# An antibody Fv against a phage HNH endonuclease

The binder covered a surface of an HNH endonuclease from Caudoviricetes made of two parts: a strand tryptophan with the loop just after it, and a largely polar stretch running from another strand into a loop. The binder was an antibody Fv that made these contacts through its heavy-chain CDRs.

Target sequence: MTFNIIEFSNYEVTKGGIVYNRYHKPIRRKWVGNNIYTKIYDSDKKARTVRVDKLVYQTYVQNPPYNYELEHIDGNQANCKLENLKYISPKNKVK

Starting Fv: VH: QVQLVQSGAEMKKPGASVKVSCKASGYTFTHSNIHWVRQAPGQGLEWMGWIAPYNGRTNYAQKFQDWVTMTRDTSINTAYMELRLRSDDTAVYYCARNDPDLDTNSLADWGQGTLVTVSS VL: DIQMTQSPSFLSASVGDRVTITCRASQGIGNSLAWYQQKPGKAPKLLIYAASNLQRGVPSRFGGSGSGTEFTLTISSLQPEDFATYYCQQVGDRVHTFGPGTKVEIK

Backbone model:
């Protein structure tokens, strides 16, 4: 099941962490630092580089907290599947 | 070229500890987990756990929870597995990593293995 | 923990034969399964990831199939260099589990 990203109606993201364009073609993902990002365009054609894990979480979790971090349950930061994402409040970060 | 180079063979007595190192090169160390897998002589493969070098988080198989410790030093791209030894812990210990370009946890690259022999 | 079984435990086959190895999981793991080849004295080598994807550098005579609880590794035309032990591994749970292995000997 896929859902449109609220600001990016030409795109869909799956629970599996795949972002599709309006032609249902997966778009490229890349490492930026220690997270996976994708480049998408908003309704004003402005480019946005966004974390894929945050896209997945925000799309499928109703009323997500404003300021939060995600844990990748299997430790694999490239695995942005929804079932691999766990909310962590900022004060509970492992450092 | 991805390489995982492990420290050399060890001979130990029961009750001692061993610390095996795994030095990574050819990729960004923080982008993959390091898994540890052992194999007793003539036996199958046994998954022990992983460490995420990005933040140091560990995940151990229940069997090893109380006597394995996995650590890493990101300044020298090296993972470590420390084990409190019993007489049945003789095995080859491997480190391995998942492919950071895939979202799978399959173990794409392996170290050469480290023989740890425990003799009474 | 998810238990993995393999069958057969051992097989002997001729060069050119089609070989099939089955792996079963005690509960569903989707496609979260890998296959490895291990030769004596060597580290395992990844053959198949995500149940059916051929790892880079692996000969095309190797193939994987299955999903859920039952998985198959096939060698379409066995070669002398395929003498090895083959392991499946589930990676769909917190604890990753290897199957017990299948030893393949060439006649």
């Amino acid at each position: 099941m896929t859902f449109n990203i609220i600001e990016f109606s030409n795109y869909e993201v799956t629970k599996g962490g795949i972002v599709y364009n309006r032609y249902h073609k997966p778009i490229r993902r890349k490492w930026v630092g220690n997270n996976i990002y994708t480049k998408i365009y908003d309704s004003d054609k402005k480019a946005r580089t966004v974390r894929v894990d945050k896209l997945v979480y925000q799309t499928y979790v109703q009323n997500p907290p404003y300021n939060y971090e995600l844990e990748h349950i299997d430790g694999n930061q490239a695995n942005c599947k929804l079932e691999n994402l766990k909310y962590i409040s900022p004060k509970n970060k492992v450092k | 070229q991805v390489q995982l180079v492990q420290s050399g063979a060890e001979m130990k007595k029961p009750g001692a500890s061993v610390k095996v190192s795994c030095k990574a090169s050819g990729y960004t160390f923080t982008h993959s987990n390091i898994h540890w897998v052992r194999q007793a002589p003539g036996q199958g493969l046994e998954w022990m756990g992983w460490i995420a070098p990005y933040n140091g988080r560990t995940n151990y198989a229940q069997k090893f929870q109380d006597w394995v410790t996995m650590t890493r030093d990101t300044s020298i791209n090296t993972a470590y597995m420390e084990l409190r030894l019993r007489s049945d812990d003789t095995a080859v210990y491997y480190c391995a990593r998942n492919d950071p370009d895939l979202d799978t946890n399959s173990l794409a690259d392996w170290g050469q293995g480290t023989l740890v022999t425990v003799s009474s | 923990d998810i238990q993995m079984t393999q069958s057969p435990s051992f097989l002997s086959a001729s060069v050119g034969d089609r070989v099939t190895i089955t792996c079963r999981a005690s509960q569903g793991i989707g496609n979260s399964l890998a296959w490895y080849q291990q030769k004596p004295g060597k580290a395992p080598k990844l053959l198949i990831y995500a149940a059916s994807n051929l790892q880079r550098g692996v000969p095309s005579r190797f193939g994987g199939s299955g999903s859920g609880t039952e998985f198959t590794l096939t060698i379409s035309s066995l070669q002398p260099e395929d003498f090895a032990t083959y392991y499946c591994q589930q990676v769909g749970d917190r604890v990753h589990t290897f199957g017990p292995g299948t030893k393949v000997e060439i006649k």

Residues are numbered sequentially along each chain, not by an antibody scheme. The structures, and whether each change helped or hurt binding, were computed predictions that no measurement confirmed. Each mutant was compared with the parent sequence, the best design up to that point.

## CDR-H2 and the polar loop

The first mutant had histidine in place of heavy-chain Tyr54, which lay against target Asn34 and Gln77. It was predicted to bind more tightly and became the parent sequence. Histidine kept both contacts, so its smaller, more polar ring may simply have suited the two amides better.

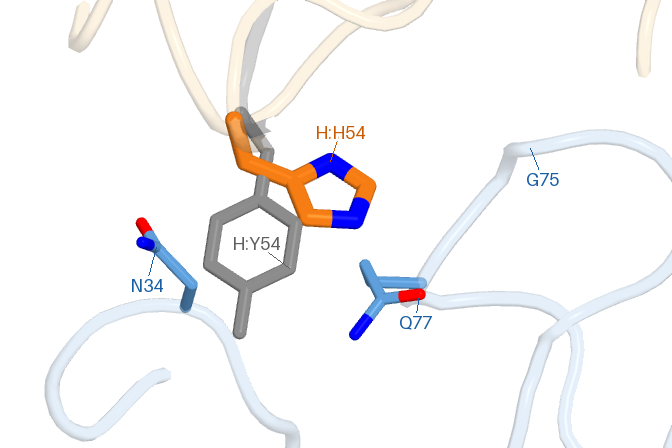
Histidine in place of heavy-chain Tyr54 near target Asn34 and Gln77, with the old side chain gray, the new one orange and the target blue. Only one of the repeated predictions is pictured each time, with dashes for its possible hydrogen bonds; only those that persist from model to model count as bonds in the text.

Next came tyrosine in place of heavy-chain Trp50, whose indole rested on target Asp74 and Gly75. This mutant scored far below the parent. It could not be placed reliably on the target. Glycine leaves its backbone exposed, and a single ring may have covered that flat patch less well than the broad indole.

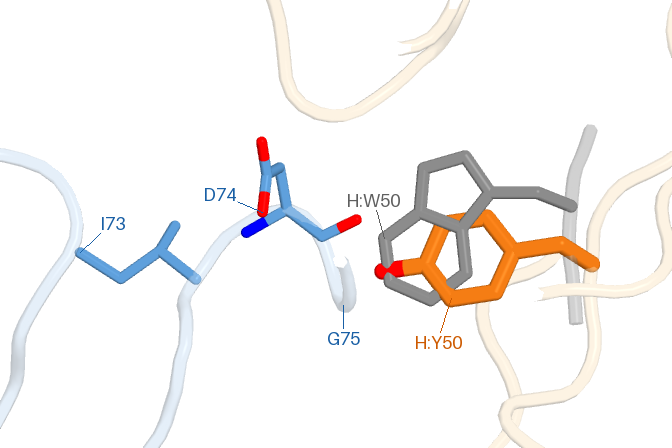
Tyrosine in place of heavy-chain Trp50, with target Ile73, Asp74 and Gly75.

## Contacts across the heavy-chain CDRs

In CDR-H3, tyrosine was put in place of heavy-chain Leu102, which only grazed target Asn76 and Ala78. The mutation was predicted to be neutral and was not kept. Tyrosine merely brushed Asn76, apparently finding little to lie against.

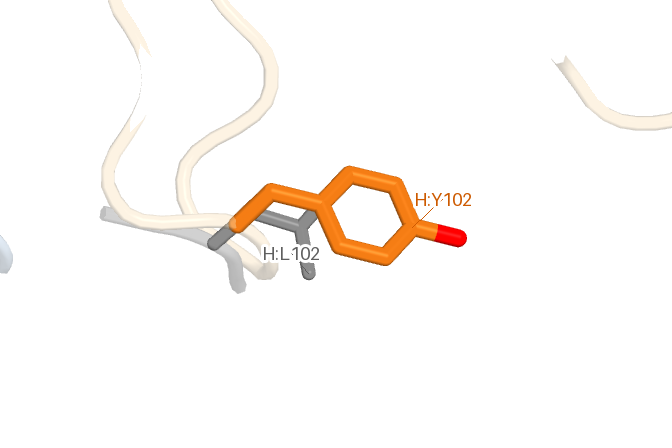
Tyrosine in place of heavy-chain Leu102, with no target residue near enough to draw.

A double mutant had tyrosine in place of heavy-chain His31 and lysine in place of heavy-chain Arg57. His31 had leaned on target Trp31 and hydrogen-bonded to the Gly33 backbone. Arg57 had lain along target Glu71, forming a salt bridge with it and hydrogen bonds to the backbone of His72 and Ile73. The pair was predicted to be strongly deleterious, and no dependable complex emerged. Lysine keeps the charge but lacks arginine's spread of hydrogen-bond donors, though either mutation could have been responsible.

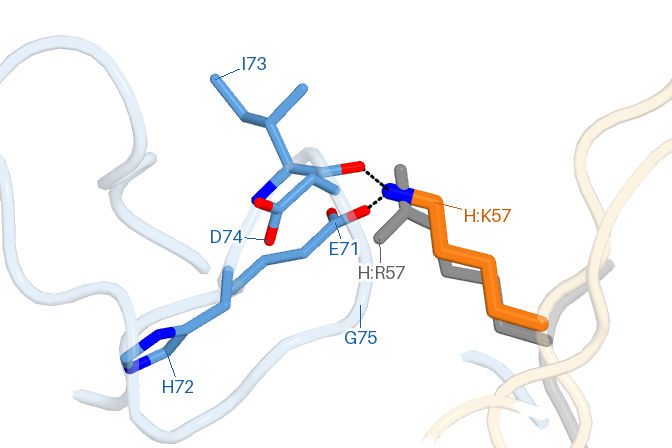
Lysine in place of heavy-chain Arg57, with target residues Glu71 through Gly75.

Methionine was then tried in place of heavy-chain Trp50, the cover over target Asp74 and Gly75. Predicted binding was much weaker. Methionine hardly reached either residue, and a new contact between light-chain Arg94 and target Ile73 did not compensate. A flexible hydrophobic chain seemed a poor substitute for a wide, rigid ring.

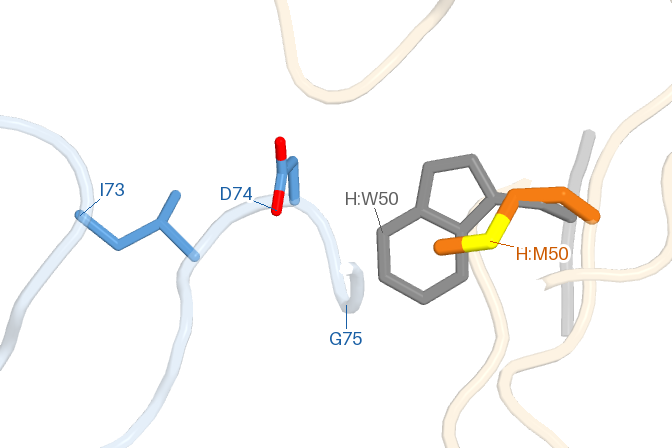
Methionine in place of heavy-chain Trp50, with target Ile73, Asp74 and Gly75.

Another mutant had asparagine in place of heavy-chain His54, which touched target Asn34 and Gln77. It scored below the parent. Asparagine held on to Asn34 but lost Gln77, probably because it was too short to span the two.

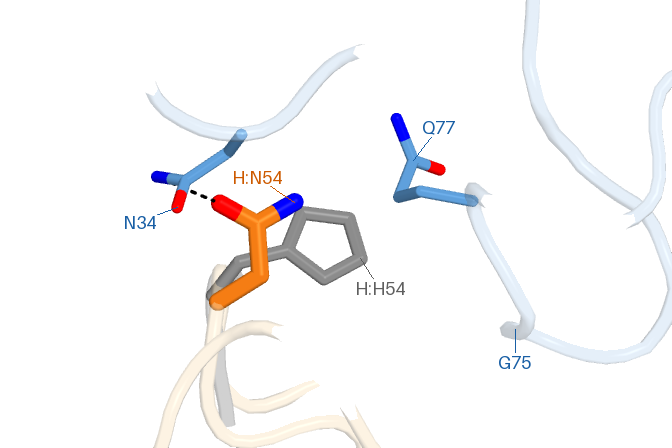
Asparagine in place of heavy-chain His54, with target Asn34 and Gln77.

Serines went in place of both heavy-chain Asp103, which sat against target Asn79, and heavy-chain Asn105, which hydrogen-bonded to target Asp74 and Asn76. The mutant was predicted to bind far more weakly. Its position on the target was uncertain. The shorter side chains may have fallen short of their partners, but their separate effects were unknown.

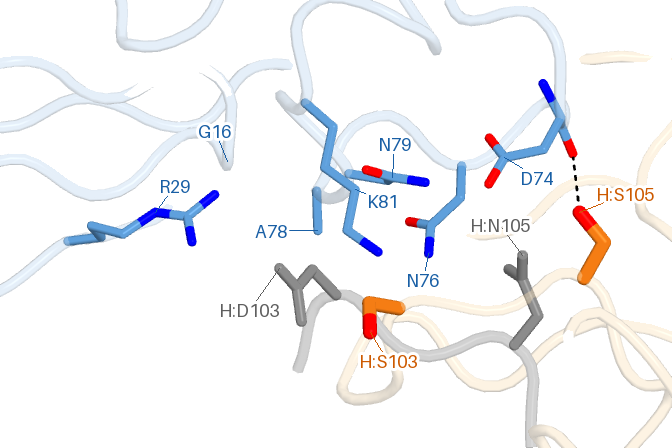
Serines in place of heavy-chain Asp103 and Asn105, with target residues including Asp74, Asn76, Asn79 and Lys81.

Lysine in place of heavy-chain His31 was combined with glutamine in place of heavy-chain Asp101. The histidine had engaged target Trp31 and the Gly33 backbone, while the aspartate only skimmed Trp31. This combination scored far below the parent and gave no trustworthy model of the complex. Losing the histidine's contacts was a plausible cause, although the glutamine could not be ruled out.

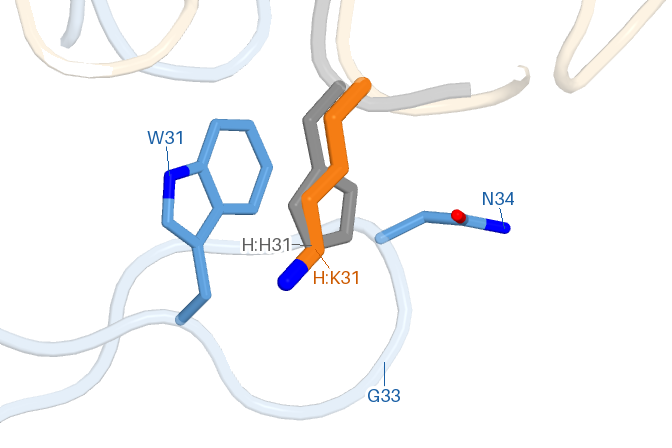
Lysine in place of heavy-chain His31, with target Trp31, Gly33 and Asn34.

The next mutant had phenylalanine in place of heavy-chain Trp50 and lysine in place of heavy-chain Arg57, residues that between them contacted the target from Glu71 to Gly75. The prediction was strongly deleterious, with no convincing placement of the Fv. Both mutations preserved general character while changing shape, which may have mattered along so much exposed backbone. Their shares of the loss could not be separated.

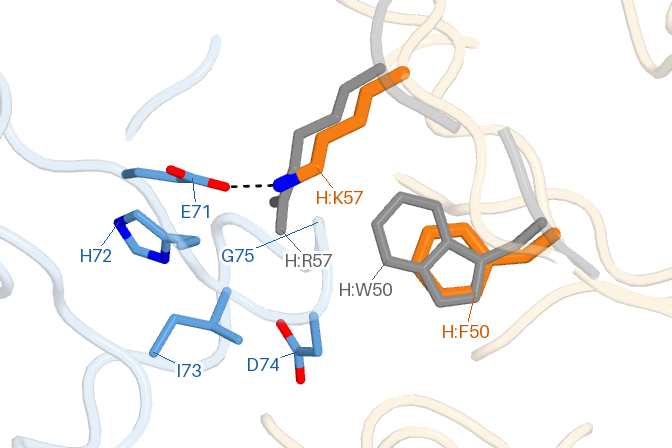
Phenylalanine in place of heavy-chain Trp50 and lysine in place of Arg57, with target residues Glu71 through Gly75.

## CDR-H3 beside target Trp31 and Asn76

Arginine was put in place of heavy-chain Leu102, at the fringe of target Asn76 and Ala78. This mutation was predicted to be beneficial and joined His54 in the parent sequence. Arginine touched the same residues just as lightly, so the contacts did not explain the gain. A long, charged side chain may have suited this peripheral site.

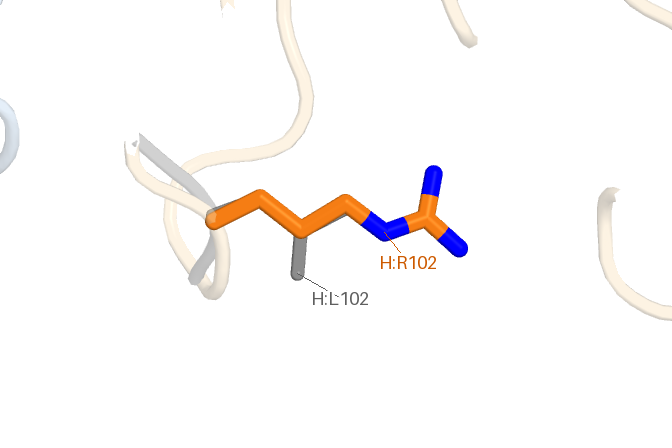
Arginine in place of heavy-chain Leu102, with no target residue within drawing range.

Threonine in place of the new heavy-chain Arg102, with its light hold on target Asn76 and Ala78, followed. The mutant was predicted to bind more weakly. Threonine made no persistent contact with the target, and may have lacked the reach, the charge or both.

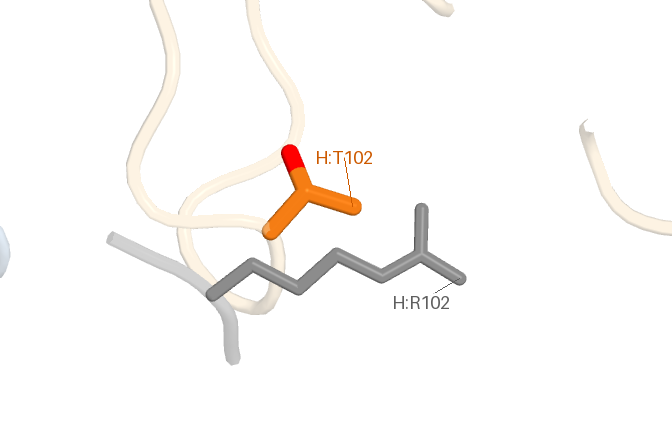
Threonine in place of heavy-chain Arg102, with no target residue close enough to appear.

Heavy-chain Pro100 lay against target Trp31 and hydrogen-bonded to it through its own backbone. With isoleucine in place of this proline, the mutant scored below the parent. The hydrogen bond survived, but the packing was lost, as was a salt bridge between heavy-chain Asp103 and target Lys81. The bulky, branched side chain may have shifted the loop.

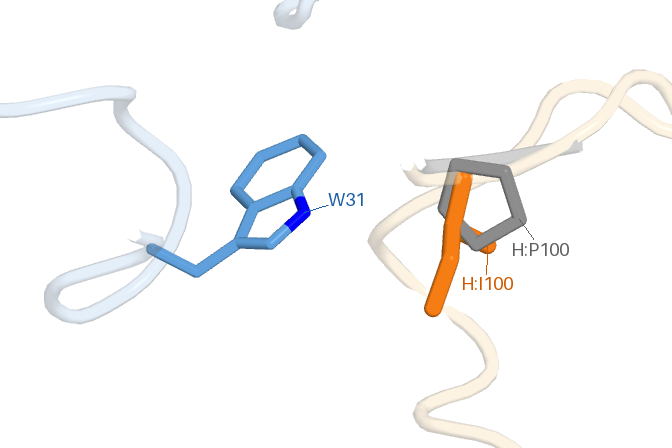
Isoleucine in place of heavy-chain Pro100, with target Trp31.

Glycine was tried in place of heavy-chain Thr104, whose backbone hydrogen-bonded to target Asn76. It was predicted to be strongly deleterious, and the binding arrangement became unreliable. Glycine can make the same backbone bond in principle, so the threonine side chain probably helped hold the loop in position.

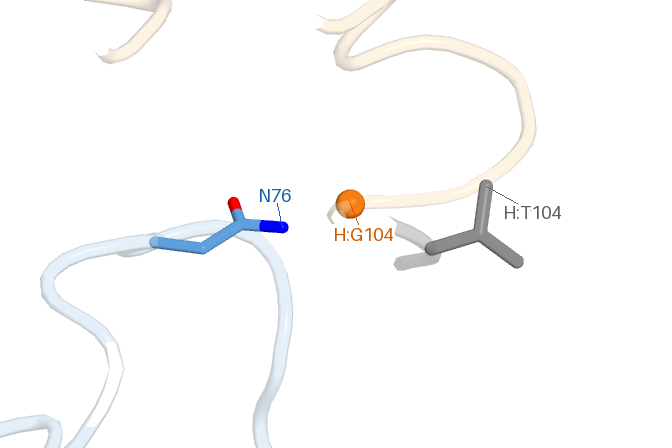
Glycine in place of heavy-chain Thr104, laid onto the parent's pose beside target Asn76.

## The rim at target Gln77 and Trp31

Back in CDR-H2, arginine went in place of heavy-chain His54, between target Asn34 and Gln77. It scored about level with the parent, so histidine stayed. Arginine touched both residues and hydrogen-bonded to Gln77, with no net predicted benefit. Spanning both amides with a flat, nitrogen-bearing group appeared to be what histidine and arginine shared.

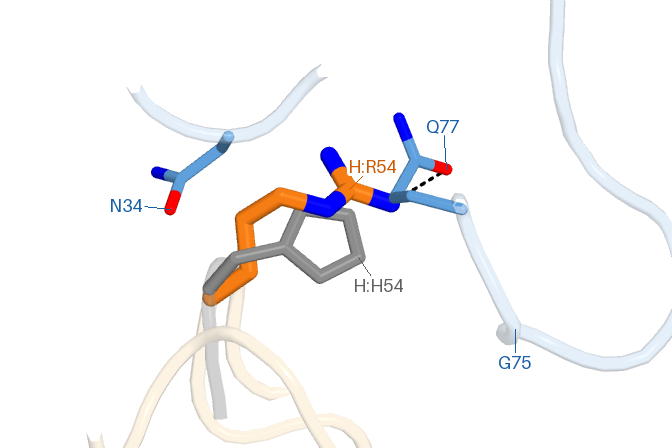
Arginine in place of heavy-chain His54, with target Asn34 and Gln77.

One mutant paired glycine in place of heavy-chain Pro100 with glutamate in place of heavy-chain Asp101. The proline had both packed against and hydrogen-bonded to target Trp31, while the aspartate had no lasting contact in this parent. The mutant was predicted to bind more tightly, and both mutations were carried forward. Gly100 kept the backbone bond without the packing, Glu101 brushed Trp31, and the backbone of heavy-chain Arg102 gained a hydrogen bond to target Asn76. The loop may have settled into a better fit, but neither mutation could be credited alone.

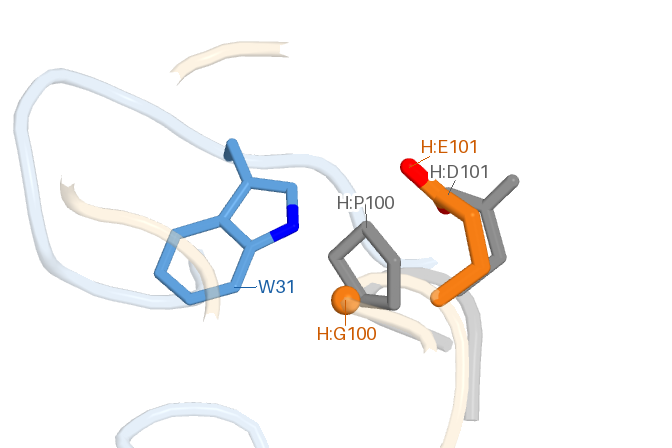
Glycine in place of heavy-chain Pro100 and glutamate in place of Asp101, with target Trp31.

## CDR-H3 along target Asn76 to Lys81

Lysine was put in place of heavy-chain Asp103, which touched target Asn79 and formed a salt bridge with Lys81. The mutant scored far below the parent. The new lysine lay against both residues and hydrogen-bonded to the target Gly16 backbone. Its own backbone bonded to target Asn76, while heavy-chain Thr104 lost its bond there. Trading a salt bridge for neighboring positive charges probably outweighed the added contacts.

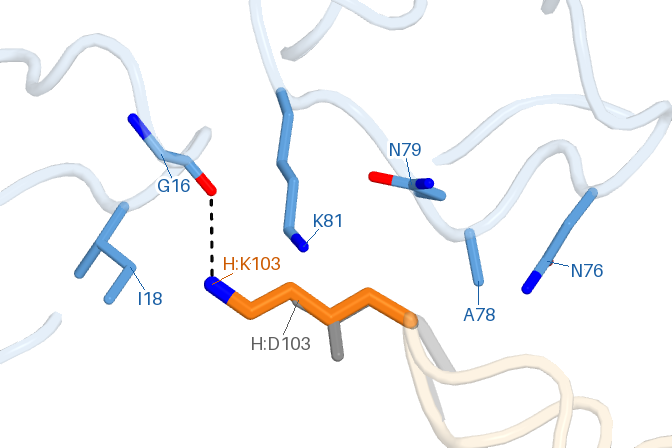
Lysine in place of heavy-chain Asp103, with target residues including Gly16, Asn76, Asn79 and Lys81.

Valine in place of heavy-chain Thr104 altered a residue bonded through its backbone to target Asn76. Binding was predicted to be weaker. Valine lost the bond and only grazed Asn76. Since it resembles threonine in shape, the hydroxyl likely helped position the backbone, while the larger loss with glycine suggested that the branched shape counted too.

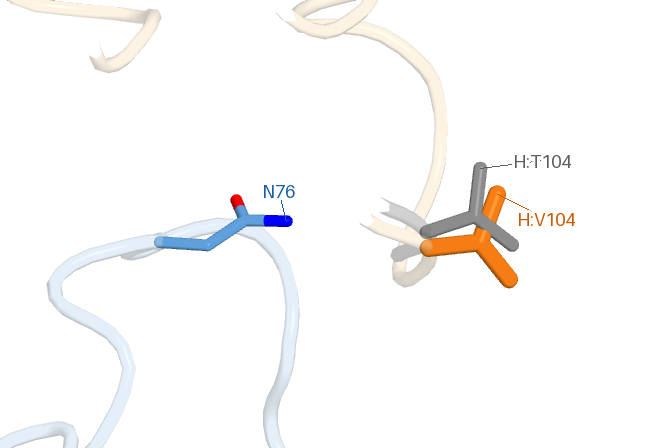
Valine in place of heavy-chain Thr104, with target Asn76.

Tyrosine in place of heavy-chain His31, the partner of target Trp31 and Gly33, was also paired with phenylalanine in place of heavy-chain Arg102, whose backbone bonded to target Asn76. This mutant was predicted to bind much more weakly and yielded no credible complex. Every mutant lacking His31 had fared badly, which hinted at its importance, but each carried a second mutation.

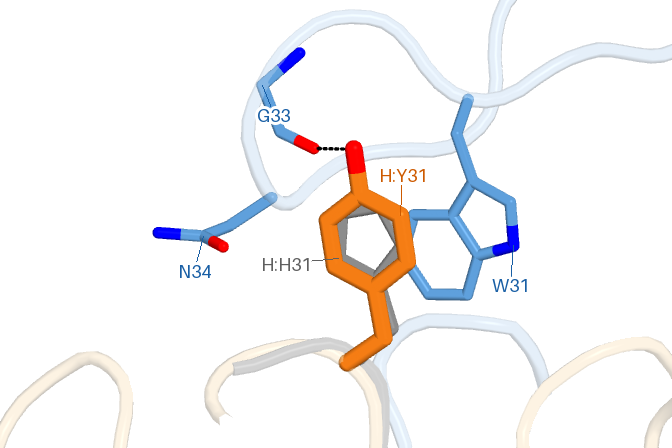
Tyrosine in place of heavy-chain His31, with target Trp31, Gly33 and Asn34.

## What this surface asked of a binder

The best design had heavy-chain His54, Gly100, Glu101 and Arg102, with the light chain unchanged. It scored far above the starting Fv, and its interface was modelled with confidence.

Final Fv: VH: QVQLVQSGAEMKKPGASVKVSCKASGYTFTHSNIHWVRQAPGQGLEWMGWIAPHNGRTNYAQKFQDWVTMTRDTSINTAYMELRLRSDDTAVYYCARNDGERDTNSLADWGQGTLVTVSS VL: DIQMTQSPSFLSASVGDRVTITCRASQGIGNSLAWYQQKPGKAPKLLIYAASNLQRGVPSRFGGSGSGTEFTLTISSLQPEDFATYYCQQVGDRVHTFGPGTKVEIK

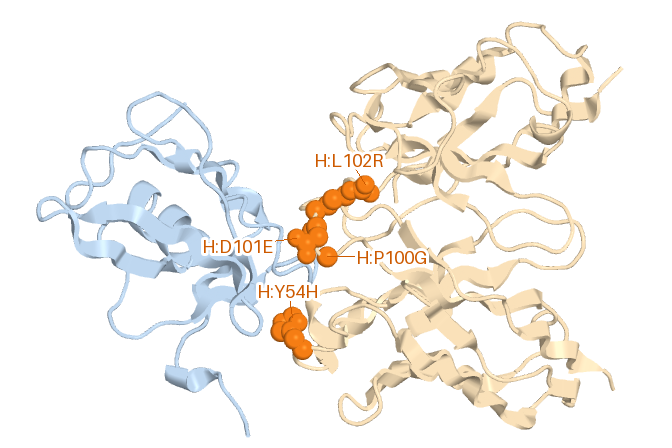
The final complex, with the target pale blue, the binder pale orange and the side chains that differ from the start as orange spheres.

The predictions favored a heavy chain with tryptophan at 50 over target Asp74 and Gly75, aspartate at 103 facing target Lys81, and threonine at 104 supporting a backbone bond to target Asn76. They also supported keeping heavy-chain His31, Arg57 and Asn105, though these were changed only in double mutants. Heavy-chain Thr30 and Asn33 hydrogen-bonded to target Asn34 and Asp74, respectively, but were never varied.

The predicted gains lay around that core: histidine at heavy-chain 54 spanning target Asn34 and Gln77, with arginine about as good; arginine at heavy-chain 102; and Gly100 with Glu101 as a pair. The predictions argued against smaller side chains at heavy-chain 50, short ones at 54 or 102, isoleucine at 100, a positive charge at 103, and loss of the threonine at 104.